# Redesigning a nanobody against the RNase P protein: a walk through the mutants

The surface covered by our binder was a mixed one: a greasy patch on the strands, a helix carrying polar and aromatic side chains along one side, and lysines around the rim. It belonged to the ribonuclease P protein component of *Campylobacter portucalensis*, the protein partner of an RNA enzyme that trims precursor tRNAs. Structures and binding effects in this talk were all inferred by computation; none was observed at the bench.

Target sequence: MSLKHQNDFNEIYQKANKWHCECAVIYFLEDRKCRFAVVASKKVGNAVKRNRAKRVMREILLKMEDDLKFGSFVFIAKKDINSMKFIDIYRNFKWSFKKLKALK

Starting nanobody sequence: DVQLVESGGGLVQPGGSLRLSCAASGDTDDIIIMGWYRQAPGKQRELVATIIVYELTGYADSVKGRFTISRDNAKNTVYLQMNSLRPEDTAVYYCNAEVLKGTYGSEDYWGQGTLVTVSS

The two are predicted to dock like this:
């Protein structure tokens, strides 16, 4: 379920654990419901670049969903995501999930 | 660095409306989250509404359905439309921005505040 439809970001922003990796800022709040949102910062660039960044982050979520705890995730892409290989983006996210205690 | 300037506060009757503005200048492309906080006399500052970059919004339970946060893409300006105002909404309202600093951090920037008084 997407956070976009719930308009509930205040709770997540106030309570979630936050981690900065090279390509994104990642928020995680453990919860019984699984919800996520992906956004791209202004420095990522034009609409094409921002939409690609969102697709990459959604792909990582799909690849890791069985490894993730239930909860709310917000991913904010940063500029460097444009110049990183997918494997390096994936490694950054996996490490971030470990640091956020978001892995099962 | 980012500078934030709030405007639009004032005195209004219960049931009335106000629109607050927050103009951002400086390194505005590094802003990832903006929000409105308020502080009533003798109380702690509380988060009222947030907006992530372009579209994701959130609200405190006490203002849901009455307040709307929005942005003007062209002007680096964030708005708080406050409808159906109540005396308990009386507070100094502060604009906040979370701004990326380097690869691995961020900092909060604050405006000077704008007073909203809701009184008969």
């Amino acid at each position: 379920m997407s956070l976009k439809h719930q308009n509930d970001f205040n709770e997540i922003y106030q309570k979630a654990n936050k981690w900065h990796c090279e390509c994104a800022v990642i928020y995680f709040l453990e919860d019984r419901k699984c919800r996520f949102a992906v956004v791209a910062s202004k420095k990522v660039g034009n609409a094409v670049k921002r939409n690609r960044a969102k697709r990459v982050m959604r792909e990582i979520l799909l690849k890791m969903e069985d490894d993730l705890k239930f909860g709310s995730f917000v991913f904010i892409a940063k500029k460097d995501i444009n110049s990183m290989k997918f494997i390096d983006i994936y490694r950054n996210f996996k490490w971030s999930f470990k640091k956020l205690k978001a892995l099962k | 660095d980012v500078q934030l300037v709030e405007s639009g506060g004032g005195l209004v009757q219960p049931g009335g409306s106000l629109r607050l503005s927050c103009a951002a200048s400086g390194d505005t492309d590094d802003i990832i989250i903006m929000g409105w906080y308020r502080q009533a006399p003798g109380k702690q500052r509380e988060l009222v509404a947030t907006i992530i970059v372009y579209e994701l919004t959130g609200y405190a339970d006490s203002v849901k359905g009455r307040f709307t946060i929005s942005r003007d893409n062209a002007k680096n300006t964030v708005y708080l439309q406050m409808n159906s105002l109540r005396p308990e909404d009386t507070a100094v309202y502060y604009c906040n921005a979370e701004v990326l600093k380097g690869t691995y951090g961020s900092e909060d920037y604050w405006g000077q505040g704008t007073l909203v008084t809701v009184s008969s």

Residues were numbered sequentially along each chain, not by an antibody scheme. The nanobody reached the target with its three variable loops, CDR1 to CDR3, and a few framework residues. In the starting model, binder Ile33 and Ile52 sat on the greasy patch around target Phe9 and Ile76. Binder Glu98 paired with target Lys18, and binder Asp30 with target Lys43. Each mutant below was compared with the best design so far, which I call the template.

## Y54I and Y104S

The Y54I and Y104S mutations, within the binding region of the binder, were predicted to disfavor binding to the target. In the template, Tyr54 in CDR2 lay against target Lys42, and Tyr104 in CDR3 against target Cys21. The mutant's model was too uncertain to show what replaced those contacts. One inference is that losing two broad aromatic rings cost contact surface. The template stayed unchanged.

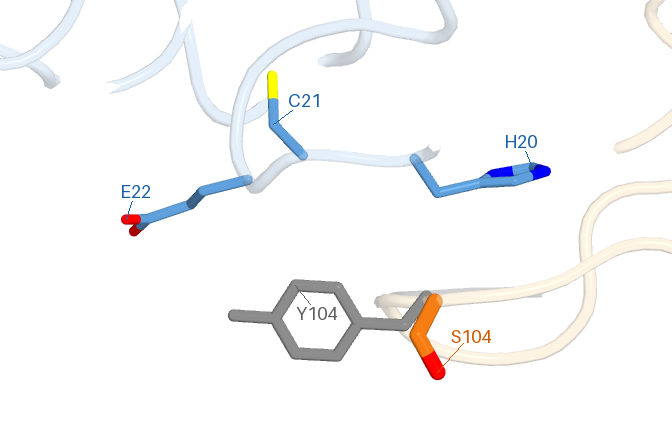
Close-up of Y104S, with the old side chain in gray, the new one in orange and target His20, Cys21 and Glu22 in blue. In every panel, a dashed line is a polar contact in that particular model; the description keeps to bonds found in a majority of the models.

## T28N and Y104R

T28N with Y104R was predicted to weaken binding. Residue 28, in CDR1, had no steady contact before or after. Arg104 gave up the packing on target Cys21 and only grazed His20. Elsewhere, binder Thr50 came away from target Tyr13, and Thr103 from Glu22. Arginine's charge probably suited this spot less well than an aromatic ring, though the pair was never separated. The starting design remained the template.

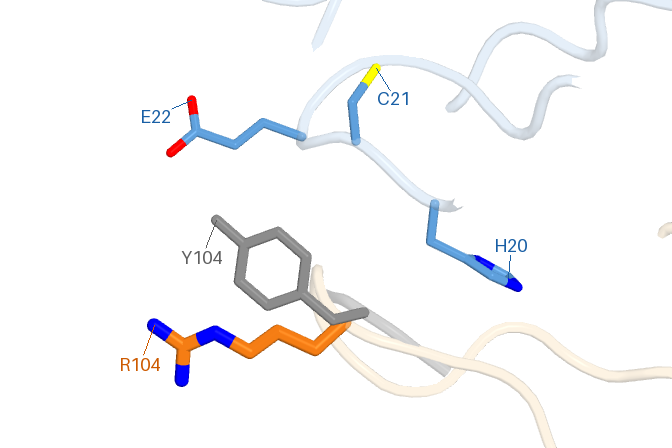
Close-up of Y104R, with target His20, Cys21 and Glu22.

## T57N and G58A

If the binder took on T57N and G58A, its engagement with the target would likely be severely impaired. Both sit in CDR2, facing the target's helix. Thr57 had hydrogen-bonded to target Asn7, while Gly58 lightly touched Asn7, Phe9 and Asn10. No reliable new contacts could be read from the model. Gly58 has no side chain, so even alanine's methyl group may have been too much there. The template was kept.

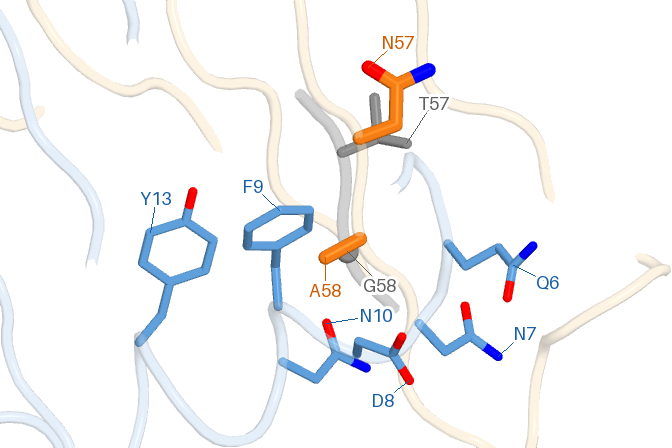
Close-up of T57N and G58A, with target Gln6, Asn7, Asp8, Phe9, Asn10 and Tyr13.

## T57A and Y59F

The T57A and Y59F mutations, in the part of CDR2 that meets the helix, were predicted to disfavor binding to the target strongly. Alanine cannot make the side-chain hydrogen bond that Thr57 had offered Asn7, which may explain part of the loss. Tyr59 had bonded to target Asn10 through its backbone, which Y59F does not directly remove. The mutant's own contacts were unresolved, and the template did not change.

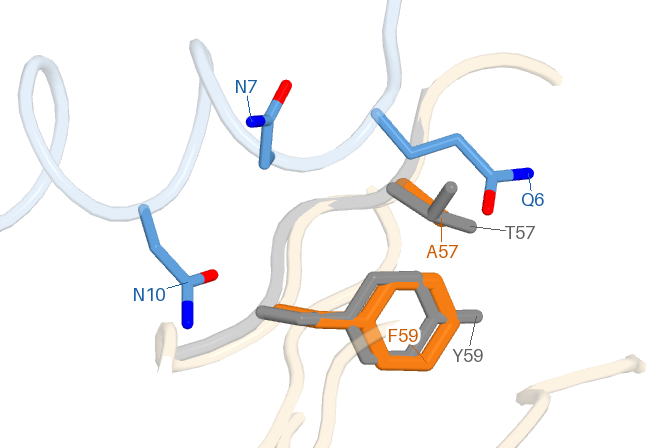
Close-up of T57A and Y59F, with target Gln6, Asn7 and Asn10.

## I52S and S106D

I52S plus S106D was predicted to weaken binding by a large margin. Ile52, in CDR2, had packed on target Phe9 and Ile76; Ser106, in CDR3, had only brushed Lys18 and His20. The new arrangement could not be modelled with confidence. Putting a small polar serine against a greasy patch is a plausible cause, but S106D came along with it. We stayed with the same template.

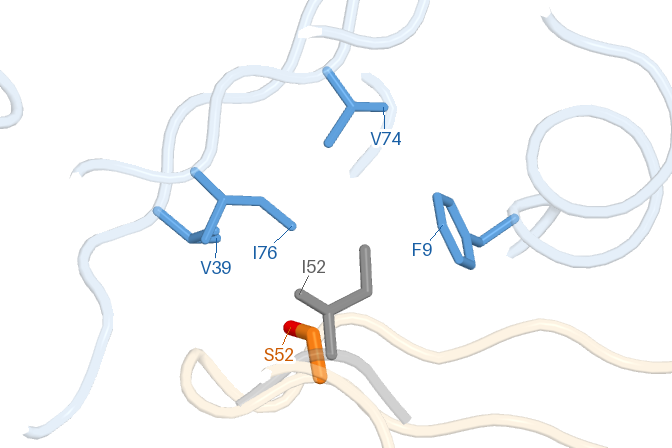
Close-up of I52S, the variant laid onto the earlier design's pose, with target Phe9, Val39, Val74 and Ile76.

## I33V and E98L

If the binder took on I33V and E98L, its engagement with the target would likely be impaired. Ile33, in CDR1, had packed on target Phe9, Tyr13, Tyr27 and Ile76; Val33 kept only Tyr13. Glu98, in CDR3, had hydrogen-bonded to Tyr13 and Tyr27 and formed a salt bridge with Lys18. Leu98 merely packed on Tyr13. Leucine has no charge to offer a lysine, a likely part of the cost. Neither mutation was carried forward.

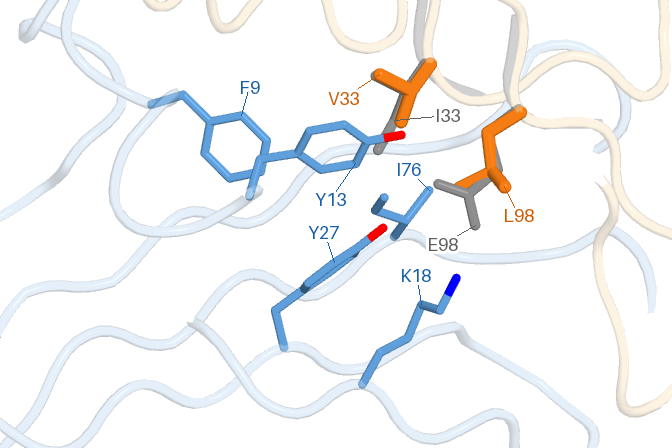
Close-up of I33V and E98L, with target Phe9, Tyr13, Lys18, Tyr27 and Ile76.

## D30S and T57I

The D30S and T57I mutations, in CDR1 and CDR2, were predicted to disfavor binding to the target. Ser30 replaced a salt bridge to target Lys43 with a hydrogen bond to the same residue. Ile57 lost the hydrogen bond to Asn7 and just skimmed Gln6 and Phe9. Nearby, binder Thr50 lost its backbone bond to Asn10 and its packing on Tyr13. A greasy side chain could not replace threonine's polar contact, which may have mattered here. The template held.

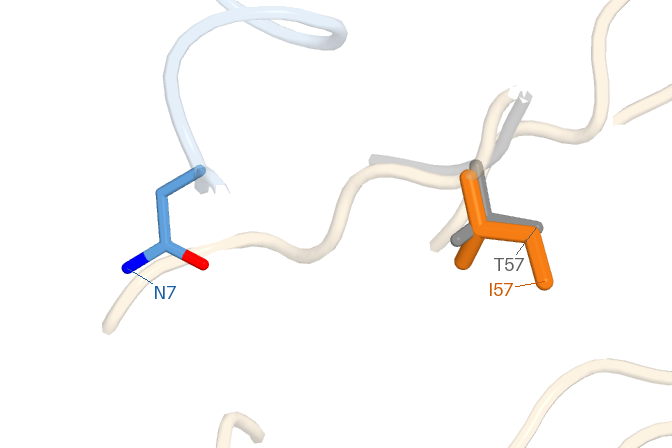
Close-up of T57I, with target Asn7.

## Y54R and L100I

Y54R together with L100I was predicted to weaken binding greatly. Tyr54 had lain on target Lys42, and Leu100, in CDR3, on target Lys78. The mutant's pose was too unsure to interpret. Still, arginine beside a lysine invites repulsion between like charges, a reasonable suspicion for Y54R. The effect of L100I could not be told apart from it, and the template stayed put.

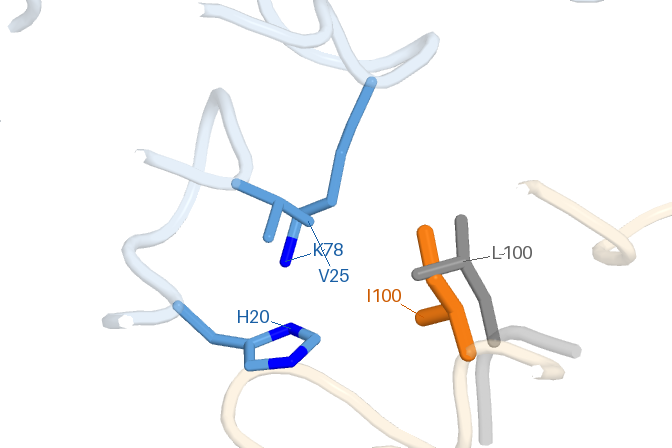
Close-up of L100I, with target His20, Val25 and Lys78.

## G58A and E98L

If the binder took on G58A and E98L, its engagement with the target would likely be badly impaired. This mutant joined two mutations already seen in other pairs. It put alanine at the tight glycine position and removed the acid that had paired with target Lys18. The model gave no dependable contacts for either new residue. Loss of that charge pairing is one likely contributor. The starting design was still the template.

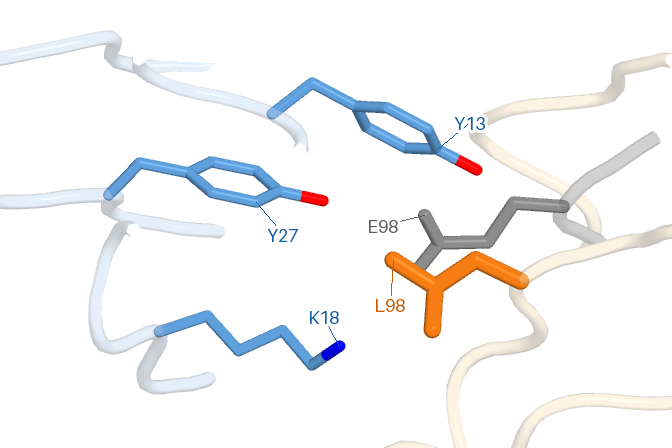
Close-up of E98L, with target Tyr13, Lys18 and Tyr27.

## D30S and I33V

The D30S and I33V mutations, both in CDR1, were predicted to favor binding to the target. The contacts alone would not have suggested it. Ser30 kept a hydrogen bond to Lys43 but lost the salt bridge, Val33 kept only Tyr13 from Ile33's four partners, and binder Leu56 let go of target Lys4. So the gain went unexplained, and the two mutations could not be credited separately. Both were carried forward into a new template.

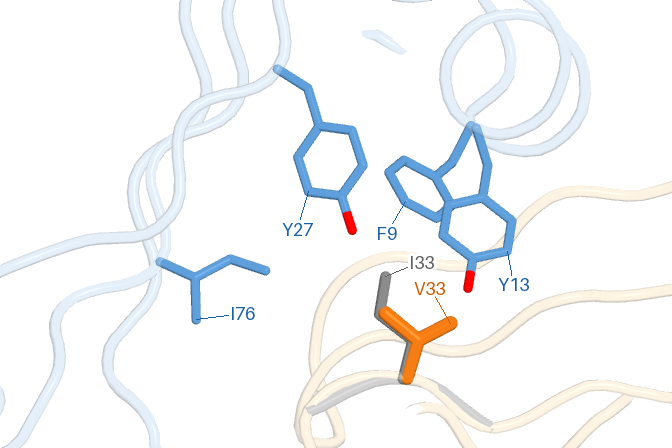
Close-up of I33V, with target Phe9, Tyr13, Tyr27 and Ile76.

## I52M and Y59W

I52M with Y59W was predicted to weaken binding by a wide margin. Met52 still packed on target Phe9 but exchanged Ile76 for Tyr27. In the new template, Tyr59 had made a backbone hydrogen bond to target Asp8; Trp59 only grazed Asp8 and Asn10. The salt bridge from framework Lys64 to Asp8 also disappeared. Tryptophan's bulk may have disturbed this edge of the interface. The template kept Ile52 and Tyr59.

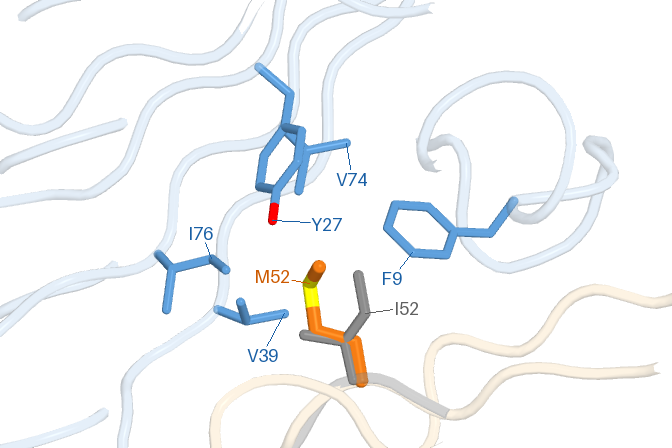
Close-up of I52M, with target Phe9, Tyr27, Val39, Val74 and Ile76.

## D29N and I32L

If the binder took on D29N and I32L, its engagement with the target would likely be severely impaired. Yet the CDR1 contacts looked healthy: Asn29 still packed on target Lys43, and Leu32 added Val25 to its contact with Ile76. Lys64 again lost its salt bridge to Asp8. Asparagine lacks aspartate's negative charge, which may have been useful beside a lysine, but the contacts did not account for so large a drop. The template was retained.

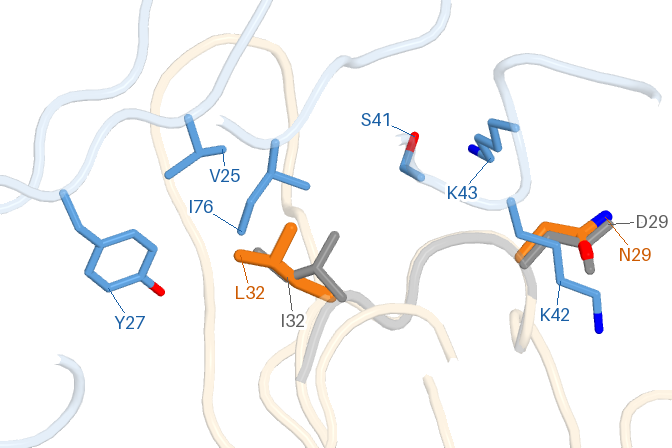
Close-up of D29N and I32L, with target Val25, Tyr27, Ser41, Lys42, Lys43 and Ile76.

## L56D and G58A

The L56D and G58A mutations, both in CDR2, were predicted to disfavor binding to the target strongly. Leu56 had packed on target Val39, and Gly58 had lightly touched Asp8, Phe9 and Asn10. No trustworthy contacts emerged for the replacements. A charged aspartate is a poor match for a valine, so L56D probably hurt, though G58A was there too. The template was unchanged.

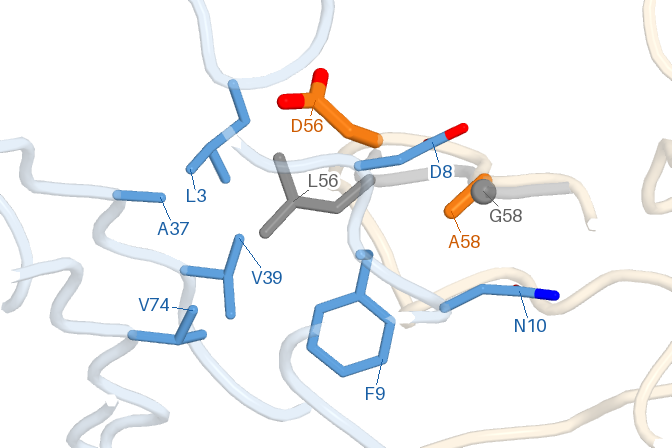
Close-up of L56D and G58A, the variant laid onto the earlier design's pose, with target Leu3, Asp8, Phe9, Asn10, Ala37, Val39 and Val74.

## V53A and Y54F

V53A plus Y54F was predicted to improve binding. Val53 had packed on target Ser41; Ala53 packed on Val39 instead. Tyr54 had lost its steady contact in this template, and Phe54 settled back onto Lys42. The flat aromatic face of phenylalanine may suit the lysine's long side chain. The Lys64 salt bridge to Asp8 vanished here as well, so losing it did not by itself spell a poorer prediction. Both mutations joined the template.

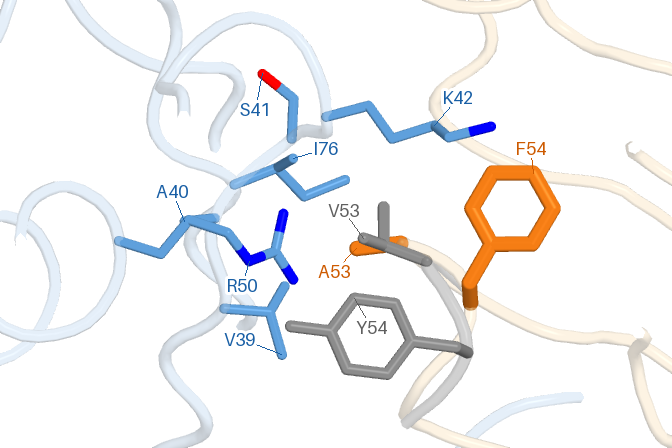
Close-up of V53A and Y54F, with target Val39, Ala40, Ser41, Lys42, Arg50 and Ile76.

## D29Y and I52F

If the binder took on D29Y and I52F, its engagement with the target would likely be greatly impaired. On paper it gained contacts: Tyr29 reached target Lys42 as well as Lys43, and Phe52 touched Phe9, Tyr13, Tyr27 and Val74, though not Ile76. Framework Leu47 lost Gln14. Phe52 may simply have been too large for the space Ile52 had filled. More contacts did not mean a better prediction, and the template stood.

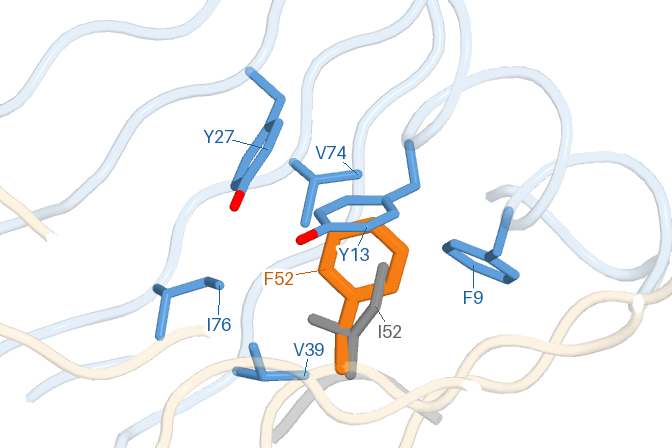
Close-up of I52F, with target Phe9, Tyr13, Tyr27, Val39, Val74 and Ile76.

## G58D and G105T

The G58D and G105T mutations, in CDR2 and CDR3, were predicted to disfavor binding to the target by a large margin. Both glycines had made only light contact, Gly58 with Phe9 and Asn10, Gly105 with His20. The mutant's contacts were not resolved. Each mutation added a side chain where there had been none, and crowding is the simplest inference. The template kept both glycines.

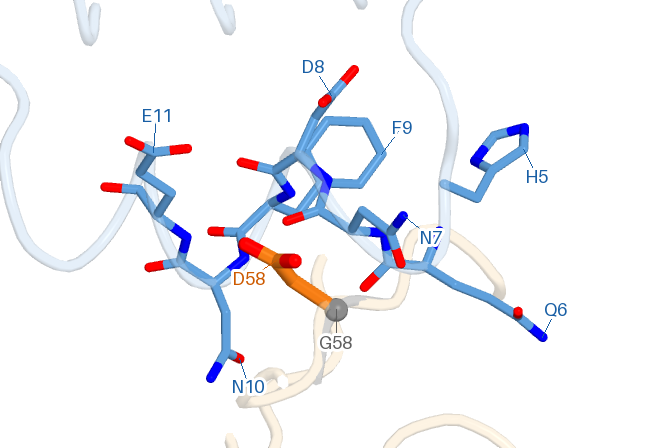
Close-up of G58D, the variant laid onto the earlier design's pose, with target His5, Gln6, Asn7, Asp8, Phe9, Asn10 and Glu11.

## L56V and L100W

L56V with L100W was predicted to weaken binding severely. Leu56 had packed on target Phe9 and Val39, and Leu100 on Lys78. The model was too doubtful to show their successors at work. Valine is shorter than leucine and may have filled the greasy spot less well, while tryptophan is far bulkier than the leucine it replaced. Their shares could not be separated. The template remained.

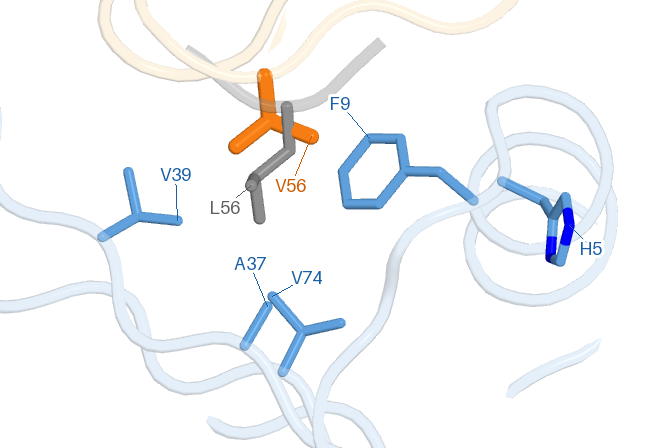
Close-up of L56V, with target His5, Phe9, Ala37, Val39 and Val74.

## S30W and Y59N

If the binder took on S30W and Y59N, its engagement with the target would likely be impaired. Trp30 packed on target Lys43 and Lys79 in place of Ser30's hydrogen bond to Lys43. Asn59 gained a hydrogen bond to Gln6, where Tyr59 had only brushed Asn10. These contacts looked like a fair exchange, so they did not explain the decline. Ser30 and Tyr59 stayed in the template.

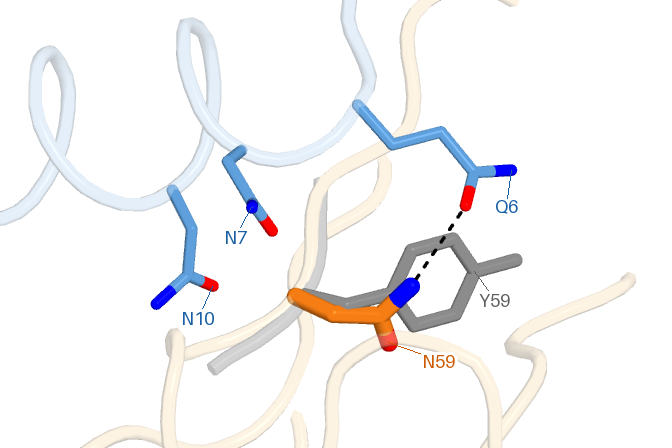
Close-up of Y59N, with target Gln6, Asn7 and Asn10.

## T103S and S106D

The T103S and S106D mutations, both in CDR3, were predicted to disfavor binding to the target. Ser103 kept the backbone hydrogen bond to target Lys78 but lost Thr103's packing on Glu22. Asp106 formed a salt bridge with Lys18 and a hydrogen bond with His20, and binder Tyr104 gained Glu22. Those apparent gains left the poorer prediction unexplained. The template was not replaced.

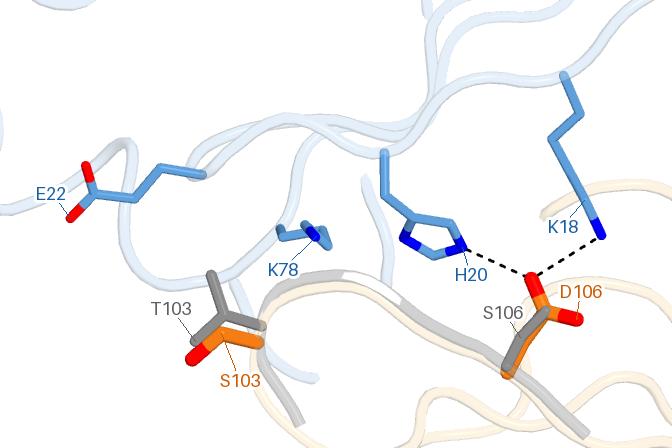
Close-up of T103S and S106D, with target Lys18, His20, Glu22 and Lys78.

## The design that came through

The best design overall carried D30S, I33V, V53A and Y54F, and was predicted to bind far better than the starting nanobody. Its modelled interface was confident.

Best design sequence: DVQLVESGGGLVQPGGSLRLSCAASGDTDSIIVMGWYRQAPGKQRELVATIIAFELTGYADSVKGRFTISRDNAKNTVYLQMNSLRPEDTAVYYCNAEVLKGTYGSEDYWGQGTLVTVSS

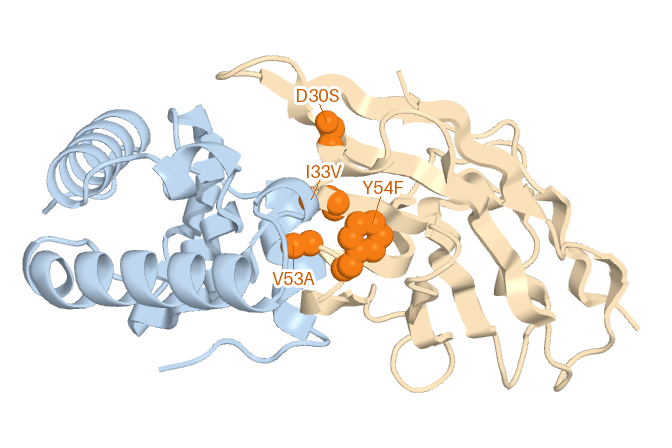
The whole final complex, with the target in pale blue, the binder in pale orange and the side chains that differ from the start as orange spheres.

## What this target wants from a binder

The predictions favored a greasy center with a good fit. At position 52, isoleucine on target Phe9 and Ile76 outranked serine, methionine and phenylalanine, each tried alongside another mutation. At 56, leucine did better than aspartate or valine. At 33, valine appeared in both a better pair and a worse one, so it was tolerated at least when Glu98 stayed.

Around that center, polarity and charge seemed to count. Glu98 faced target Lys18, Tyr13 and Tyr27, and both pairs containing E98L fell. Asp29 beside Lys43 was better left alone, while serine at 30 did well with I33V, and tryptophan there did not help. Thr57, near Asn7, had no successful substitute among asparagine, alanine and isoleucine.

Aromatic side chains were favored at 54, over Lys42, where phenylalanine came through and isoleucine and arginine did not, and at 104, near His20 and Cys21, where serine and arginine fell short. Tyr59 and Leu100 were also best kept.

What to avoid, above all, was adding a side chain at Gly58: every mutant that did so was predicted to be far worse, though always with a partner mutation. The other caution is about counting contacts. Some mutants gained them and fell, and one lost them and rose, so a contact list is a guide to the chemistry, not a verdict on binding.